# Designing a nanobody against a Cyclobacterium M67 family metallopeptidase

Target sequence: MVYLEENTLREILDLVEKIPEETCGFLLGTAGKQDKKIVTFKAVKNVSKKNKIQKYEISPKDYLMAEKAASENKMALLGIYHTHLNWPAIPSETDRLAAFPNLSYIIISLKDQVFSDIKSWQLTSNLTFKEEKIVLNKI

Starting nanobody, numbered sequentially like the target: QVQLQESGGGLVQPGGSLRLSCAASGFTISSYFMRWYRQAPGEEREFVAFIEAGTDNTNYADSVKGRFTISRDNGKNTLYLQMNSLKPEDTAVYFCVALLAPGNASWGQGTQVTVSS

Computed backbone of the complex, before any changes:
Amino acid sequence: MVYLEENTLREILDLVEKIPEETCGFLLGTAGKQDKKIVTFKAVKNVSKKNKIQKYEISPKDYLMAEKAASENKMALLGIYHTHLNWPAIPSETDRLAAFPNLSYIIISLKDQVFSDIKSWQLTSNLTFKEEKIVLNKI
Amino acid sequence: QVQLQESGGGLVQPGGSLRLSCAASGFTISSYFMRWYRQAPGEEREFVAFIEAGTDNTNYADSVKGRFTISRDNGKNTLYLQMNSLKPEDTAVYFCVALLAPGNASWGQGTQVTVSS
């Protein structure tokens, strides 16, 4: 399960609904054996050079710096979020092929730049995505 | 600057063996998740095997378990796929992949493996 507060989601949406490209960021917090508690997030530059409307890319430097920063603050990098522009919150083949097995992948679907749906995904040992339940805590 | 070059593909009879190699440059393969994928004509890319960064833990698709072995030689900065007991359904282009960051994968050009009598 992935625990996410409504305030945290609203903060993410305030950033991503303003950008007409796929955006991405890191999800930070604490992990137990069967659950992840998202404490905060950090937006990161989409460095895709070709098509930011339909894909995202995170630089290796930004990823390593985020892992180090999380560890220094007694947290873990739990996953990433990215947006789909006018597409369902379902991983693409591109998303699957570039995904790490231990991370949660939160996909935020925006329909005409307005929040439509949110789902979380994690790779199985066969490198196929399985949906994770999001527990969205109220204010 | 990151480059992956596959080699070792070819035509082989059923029951035969091939060893694929993937030479890496511009990065150190031991520091990254490395994977083999394959793609048959008209099909989506299929996971074959991966080896974890740092620990060298491995995993395989069910269709190749017990027949294929992924390994790497850090001194040569090269990833390998040993393919034994090959079947016609193993016919595909095989791709070497490095996961550089979430959403950021580097792909080789692929090498053709054809299993046919």
């Amino acid at each position: 399960m992935v625990y996410l507060e409504e305030n945290t989601l609203r903060e993410i949406l305030d950033l991503v609904e303003k950008i007409p490209e796929e955006t991405c960021g890191f999800l930070l917090g604490t992990a137990g054996k069967q659950d992840k508690k998202i404490v905060t997030f950090k937006a990161v530059k989409n460095v895709s050079k070709k098509n930011k409307i339909q894909k995202y890319e995170i630089s290796p430097k930004d990823y390593l710096m985020a892992e180090k920063a999380a560890s220094e603050n007694k947290m873990a990098l739990l996953g990433i979020y990215h947006t789909h522009l006018n597409w369902p919150a379902i991983p693409s083949e591109t998303d699957r092929l570039a995904a790490f097995p231990n991370l949660s992948y939160i996909i935020i679907s925006l329909k005409d730049q307005v929040f439509s749906d949110i789902k979380s995904w994690q790779l199985t040992s066969n490198l196929t995505f399985k949906e994770e339940k999001i527990v969205l805590n109220k204010i | 600057q990151v480059q992956l070059q596959e080699s070792g593909g070819g035509l082989v009879q059923p029951g035969g063996s091939l060893r694929l190699s993937c030479a890496a440059s511009g990065f150190t393969i031991s520091s990254y998740f490395m994977r083999w994928y394959r793609q048959a004509p008209g099909e989506e890319r299929e996971f074959v095997a991966f080896i974890e960064a740092g620990t060298d833990n491995t995993n395989y698709a069910d269709s190749v378990k017990g027949r294929f072995t992924i390994s790497r030689d850090n001194g040569k900065n090269t990833l390998y796929l040993q393919m034994n007991s090959l079947k016609p359904e193993d016919t595909a282009v095989y791709f070497c992949v490095a996961l550089l960051a979430p959403g950021n994968a580097s792909w080789g050009q692929g090498t053709q493996v054809t299993v046919s009598s």

All structures and binding outcomes here are computed predictions, not measurements.

## The CDR3 loop

Binder Leu99 rests against target Ala98 and Phe100, while binder Leu100 grazes target Pro60 and Phe100. Is a mutant with Leu99 to Ile and Leu100 to Phe worth synthesizing for tighter binding?

Likely yes: predicted binding improves, and it becomes the parent, the best design so far. Ile99 keeps the same partners, the new Phe also brushes target Tyr63, and binder Pro102 gains a backbone hydrogen bond to target Ile58. The loop may sit better, though neither swap can be credited alone.

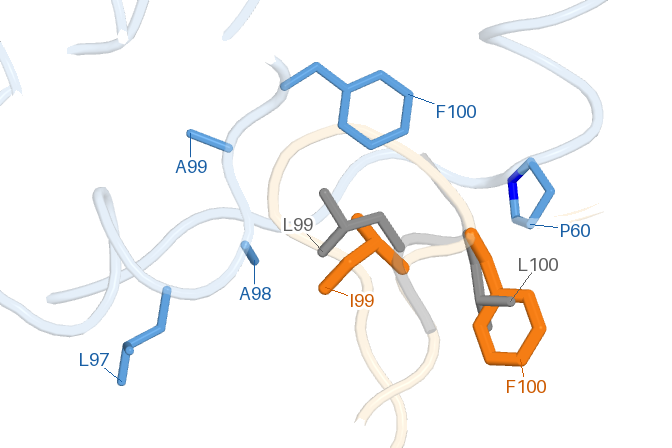
Leu99 to Ile and Leu100 to Phe near target Pro60, Ala98 and Phe100, with old side chains gray, new ones orange and target residues blue. The close-ups each come from a single predicted structure, whose polar contacts are dashed; a bond that most other predictions lack is treated as absent in the text.

Binder Gly103 hydrogen-bonds backbone to backbone with target Ala98, and binder Asn104 bonds to target Glu57 and the Ile58 backbone. Do Gly103 to Arg and Asn104 to Asp make a better binder?

No, a far worse one is predicted, with no reliable pose. Asp104 would put negative charge beside Glu57 and remove a hydrogen-bond donor, a plausible cause.

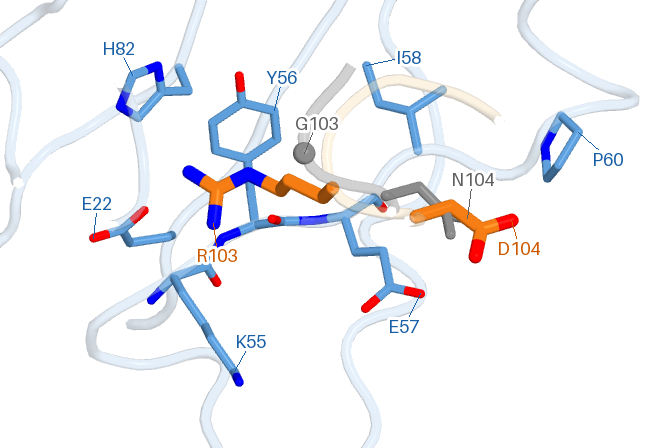
Gly103 to Arg and Asn104 to Asp, laid onto the parent's pose near target Tyr56, Glu57 and Ile58.

Binder Phe100 skims target Pro60, Tyr63 and Phe100, and binder Ala105 just reaches target Ala98. Could Phe100 to Ile and Ala105 to Glu tighten the hold?

No, the predicted hold is far looser, and the placement is uncertain. Such light contacts explain little, though a charge may be unwelcome beside nonpolar Ala98.

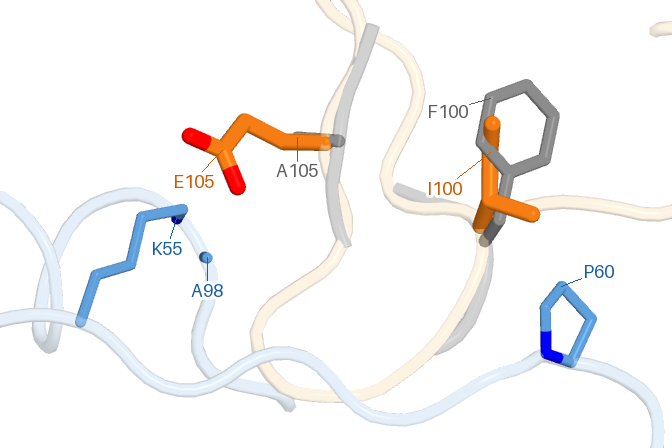
Phe100 to Ile and Ala105 to Glu near target Pro60 and Ala98.

Binder Pro102 nestles against target Ile58, Tyr63 and Ile80, while binder Ala105 lies at the edge of target Ala98. How would Pro102 to Glu and Ala105 to Val affect complex formation?

It is predicted to be strongly disfavored, with no dependable pose. Glu probably suits this hydrophobic pocket poorly, and it lacks proline's backbone rigidity.

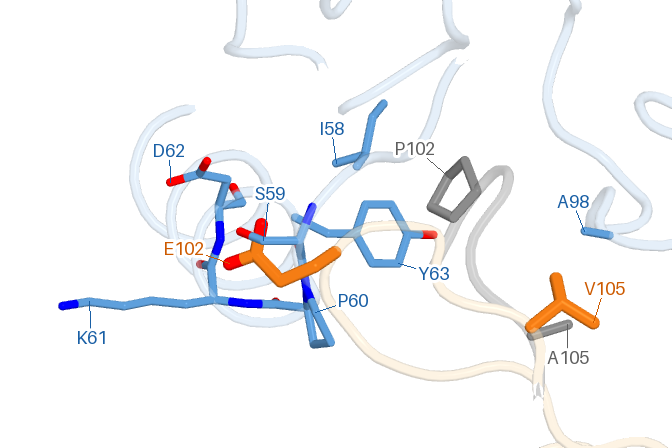
Pro102 to Glu and Ala105 to Val, laid onto the parent's pose near target Ile58, Tyr63 and Ala98.

## CDR1, CDR2 and the CDR3 tip

Binder Phe33 leans on target Pro101, and binder Gly103 bonds to the target's Ala98 backbone. In what direction, if any, would Phe33 to His and Gly103 to Lys move binding?

Predicted binding stays about level, so the parent remains. His33 meets target Phe100. Lys103 keeps the backbone bond, lies along target Tyr56, Thr94 and Asp95, and bonds to the backbones of the first two. Losses elsewhere, including binder Phe50's contact with target Leu127, may cancel these gains.

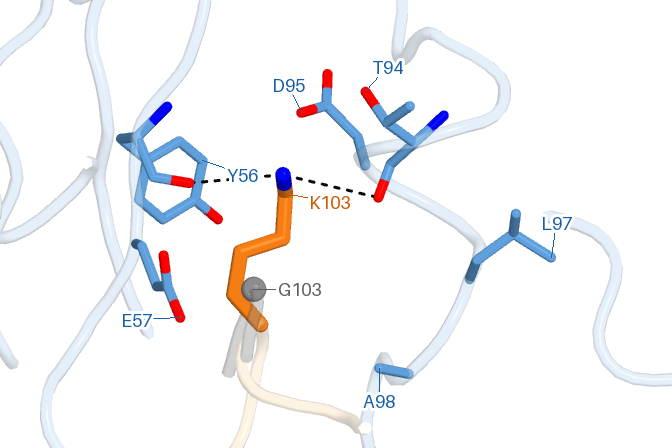
Gly103 to Lys near target Tyr56, Thr94, Asp95 and Ala98.

Binder Asn59 hydrogen-bonds to target Ser125, as binder Asn104 does to target Glu57 and Ile58. Is a mutant with Asn59 to Tyr and Asn104 to Lys worth making?

No, it is predicted to bind far worse and has no trustworthy pose. Lys might complement Glu57 in charge, but the short amides probably supply a geometry that longer side chains miss.

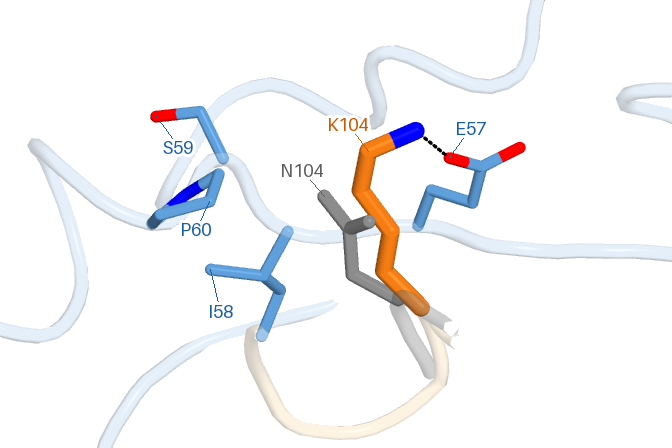
Asn104 to Lys near target Glu57 and Ile58.

Binder Asn59 bonds to both the backbone and side chain of target Ser125, and binder Pro102 occupies the target's Ile58 pocket. Do Asn59 to Ser and Pro102 to Ser improve the binder?

No, the prediction is far worse, without a settled pose. Ser may be too short at 59, and too polar and flexible at 102.

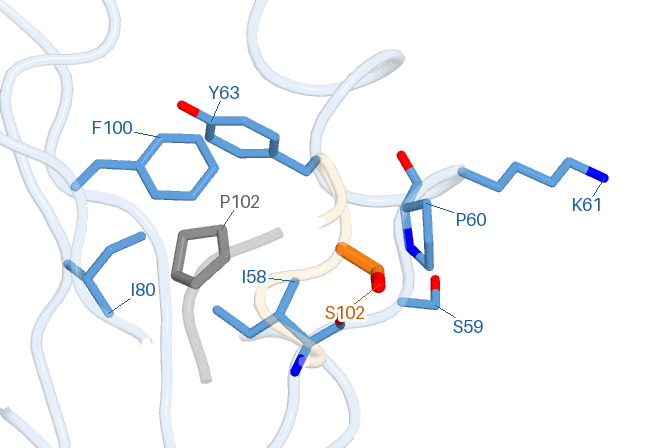
Pro102 to Ser, laid onto the parent's pose near target Ile58, Tyr63 and Ile80.

Binder Arg35 hydrogen-bonds to the backbone of target Leu97 and Ala99 and lies against target Leu127. Could Arg35 to Val give a tighter hold?

Yes, a tighter hold is predicted, and this mutant becomes the parent. Val35 gives up the bonds but keeps Leu127, while binder Pro102 and Ala105 regain packing on target Phe100 and Ala98, respectively. In this setting, a smaller side chain may let CDR3 settle closer.

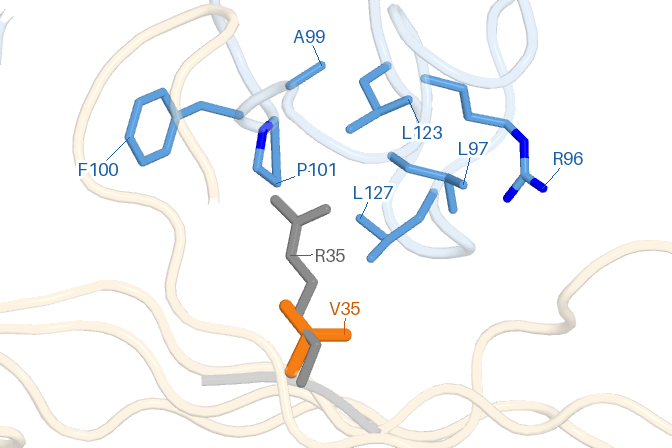
Arg35 to Val near target Leu97, Ala99 and Leu127.

Binder Phe33 now covers target Phe100 and Pro101, and binder Gly103 still bonds to target Ala98. What would Phe33 to Leu and Gly103 to Ile do to complex formation?

It is predicted to be heavily disfavored, and no clear pose emerges. Since Lys fitted at 103, size alone is an unlikely explanation; Ile's branching may strain the loop.

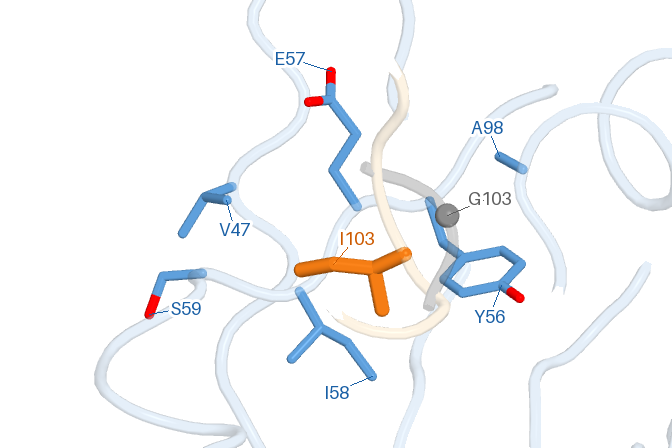
Gly103 to Ile, laid onto the parent's pose near target Tyr56, Ile58 and Ala98.

Binder Phe33 contacts target Phe100 and Pro101, whereas binder Glu52 has no steady partner. Which way would Phe33 to Asp and Glu52 to Tyr move binding?

Sharply downward, by prediction. Asp33 touches target Phe100 and Tyr52 reaches target Pro101, but binder Val35 loses target Leu127 and binder Ile99 loses target Ala98. Together, the swaps may disturb neighboring packing.

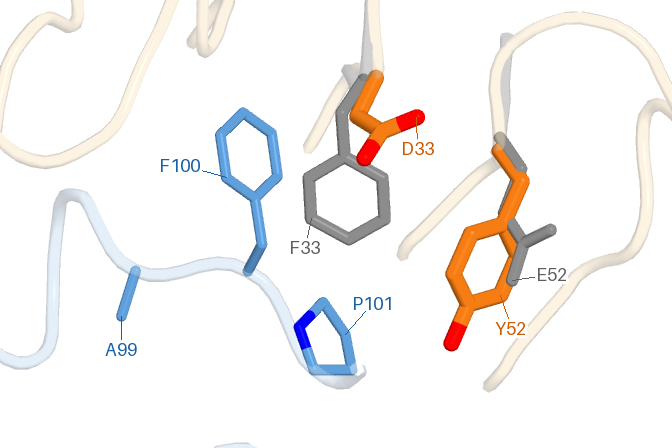
Phe33 to Asp and Glu52 to Tyr near target Phe100 and Pro101.

## The flanks of CDR3

Binder Phe100 now rests on target Pro60, and binder Ala105 on target Ala98. Is a mutant with Phe100 to Leu and Ala105 to His worth synthesizing?

No, far weaker binding is expected. Neither new residue keeps a steady contact, and binder Arg45 loses its backbone bond to target Arg96 and its packing on Leu97. His may be too bulky here, though the return to Leu could contribute.

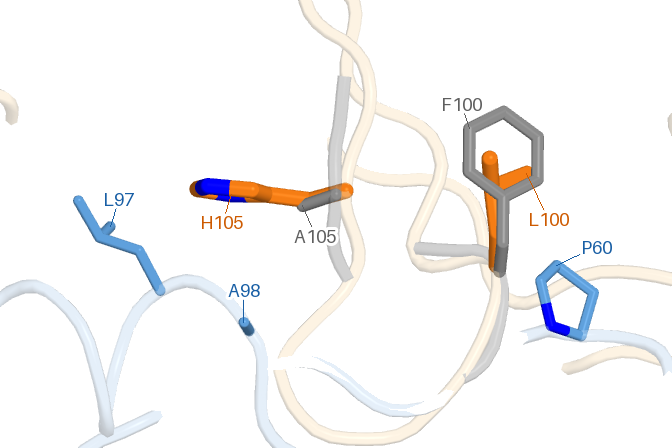
Phe100 to Leu and Ala105 to His near target Pro60, Leu97 and Ala98.

Binder Ile99 sits against target Ala98 and Phe100, and binder Ala101 against target Ile58 and Tyr63. Do Ile99 to Thr and Ala101 to Tyr make a better binder?

No, the model gives a far worse one and cannot place it reliably. Thr brings polarity to a nonpolar patch, and Tyr may overfill alanine's space.

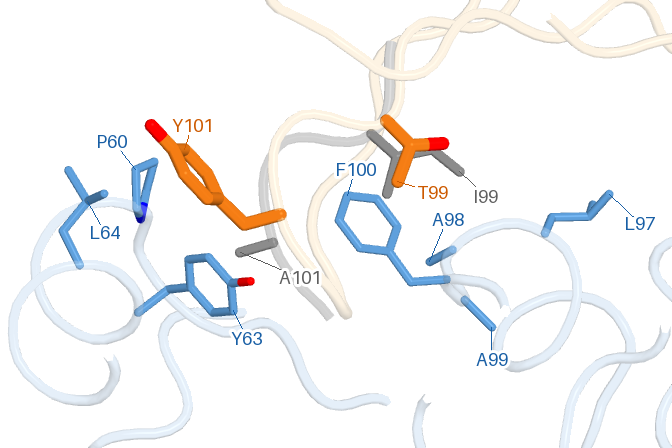
Ile99 to Thr and Ala101 to Tyr near target Tyr63, Ala98 and Phe100.

Binder Ile99 and Gly103 both meet target Ala98, through packing and a backbone bond respectively. Could Ile99 to Trp and Gly103 to Leu strengthen the hold?

No, a much looser hold is predicted, with the pose in doubt. Trp may crowd the interface, and Leu cannot make the side-chain hydrogen bonds that Lys made at 103.

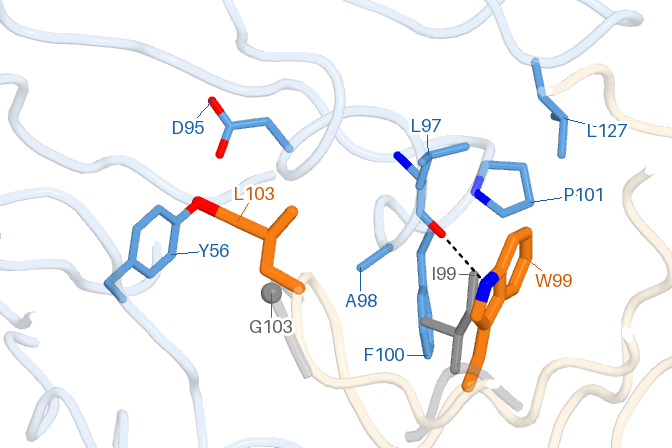
Ile99 to Trp and Gly103 to Leu near target Tyr56, Ala98 and Phe100.

## The CDR2 and CDR1 face

Binder Glu52 makes no lasting contact with the target. How would Glu52 to Tyr alone affect complex formation?

It is predicted to be disfavored. Tyr52 finds no steady partner either, so contacts do not explain the drop. This swap may account for part of the earlier loss when it accompanied Asp33.

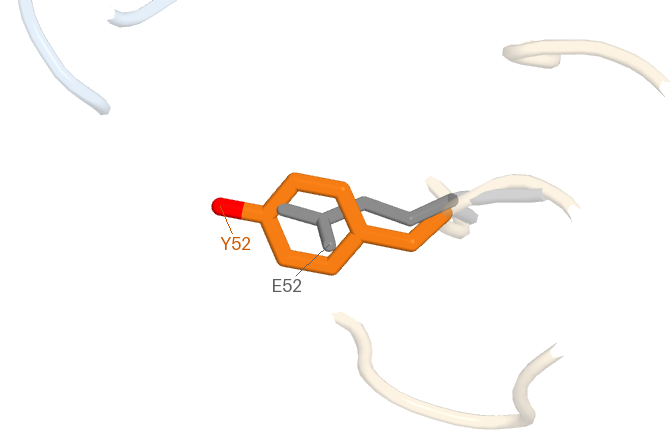
Glu52 to Tyr, with no target residue close enough to draw.

Binder Asn59 bonds to the target's Ser125 backbone, while binder Pro102 fits among target Ile58, Tyr63, Ile80 and Phe100. In what direction would Asn59 to Thr and Pro102 to Leu move binding?

Predicted binding falls steeply, leaving no credible pose. Leu is hydrophobic, so proline's shape may matter beyond its nonpolar character, although losing Asn59 could also be responsible.

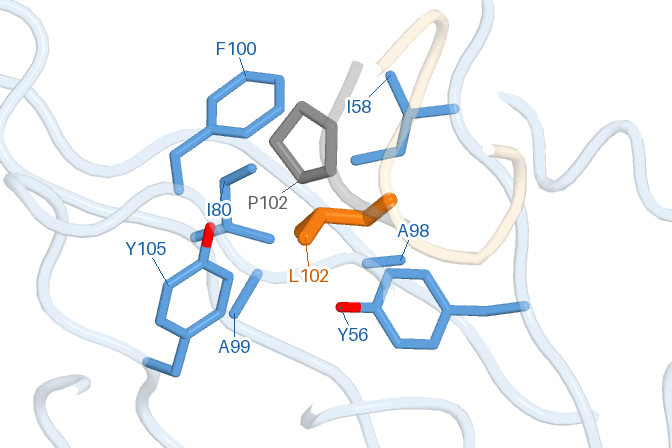
Pro102 to Leu, laid onto the parent's pose near target Ile58, Ile80 and Phe100.

Binder Phe33 lies on target Phe100 and Pro101, and binder Val35 on target Leu127. Is a mutant with Phe33 to Asp and Val35 to Arg worth making?

Likely yes: it is predicted to bind better, and both swaps are kept. Asp33 only grazes target Phe100, while Arg35 bonds to the target's Ala99 backbone and retains Leu127. Binder Tyr37 gains a bond to the target's Leu97 backbone, and binder Glu44 and Arg45 form salt bridges with target Arg96 and Glu93, respectively. Binder Ile99 and Ala105 lose their packing on target Ala98. Asp33 may help by balancing Arg35's charge, which would explain why Val was preferred beside Phe33.

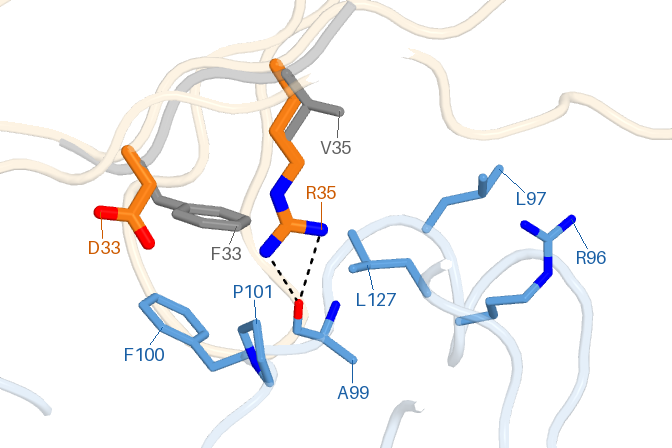
Phe33 to Asp and Val35 to Arg near target Ala99, Phe100 and Leu127.

## The whole interface

This mutant is the best overall, with a confidently modelled interface and far better predicted binding than the start. It carries Phe33 to Asp, Leu99 to Ile and Leu100 to Phe.

Final sequence: QVQLQESGGGLVQPGGSLRLSCAASGFTISSYDMRWYRQAPGEEREFVAFIEAGTDNTNYADSVKGRFTISRDNGKNTLYLQMNSLKPEDTAVYFCVAIFAPGNASWGQGTQVTVSS

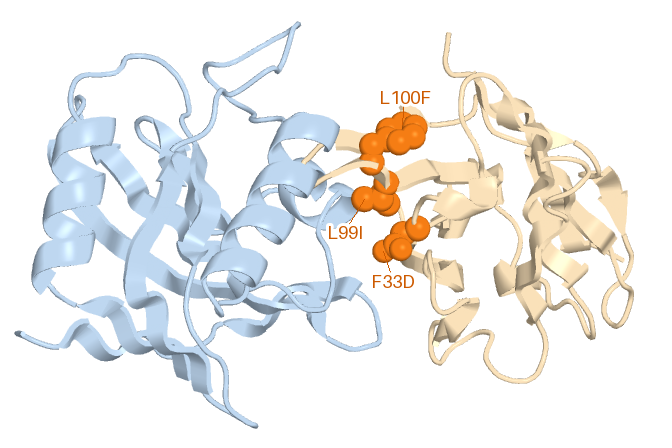
The final complex, with the target pale blue, the binder pale orange and side chains that differ from the start as orange spheres.

The predictions favor a compact CDR3. Binder Pro102 fills the pocket at target Tyr63, Ile80 and Phe100, supported by small Ala101 and nonpolar Ile99. Binder Gly103 and Asn104 supply hydrogen bonds to target Ala98, Glu57 and Ile58. Phe at binder position 100 and Ala at 105 are the preferred flanking residues.

Beyond CDR3, the models favor Asp33 paired with Arg35, and Asn59 bonding to target Ser125. Positions never varied also carry the modelled interface: binder Tyr37 and Trp107 cover target Leu97, Phe47 and Phe50 cover target Leu127, Asp62 bonds to target Asn126, and Glu44 and Arg45 complement the charges on the target's helix.

The predictions discourage Tyr52, replacing Asn59, Pro102 or Asn104, enlarging Ala101 or Ala105, and putting Thr or Trp at 99 or branched hydrophobic residues at 103. Apart from Tyr52, these warnings come from paired swaps, so blame for any single one remains an inference.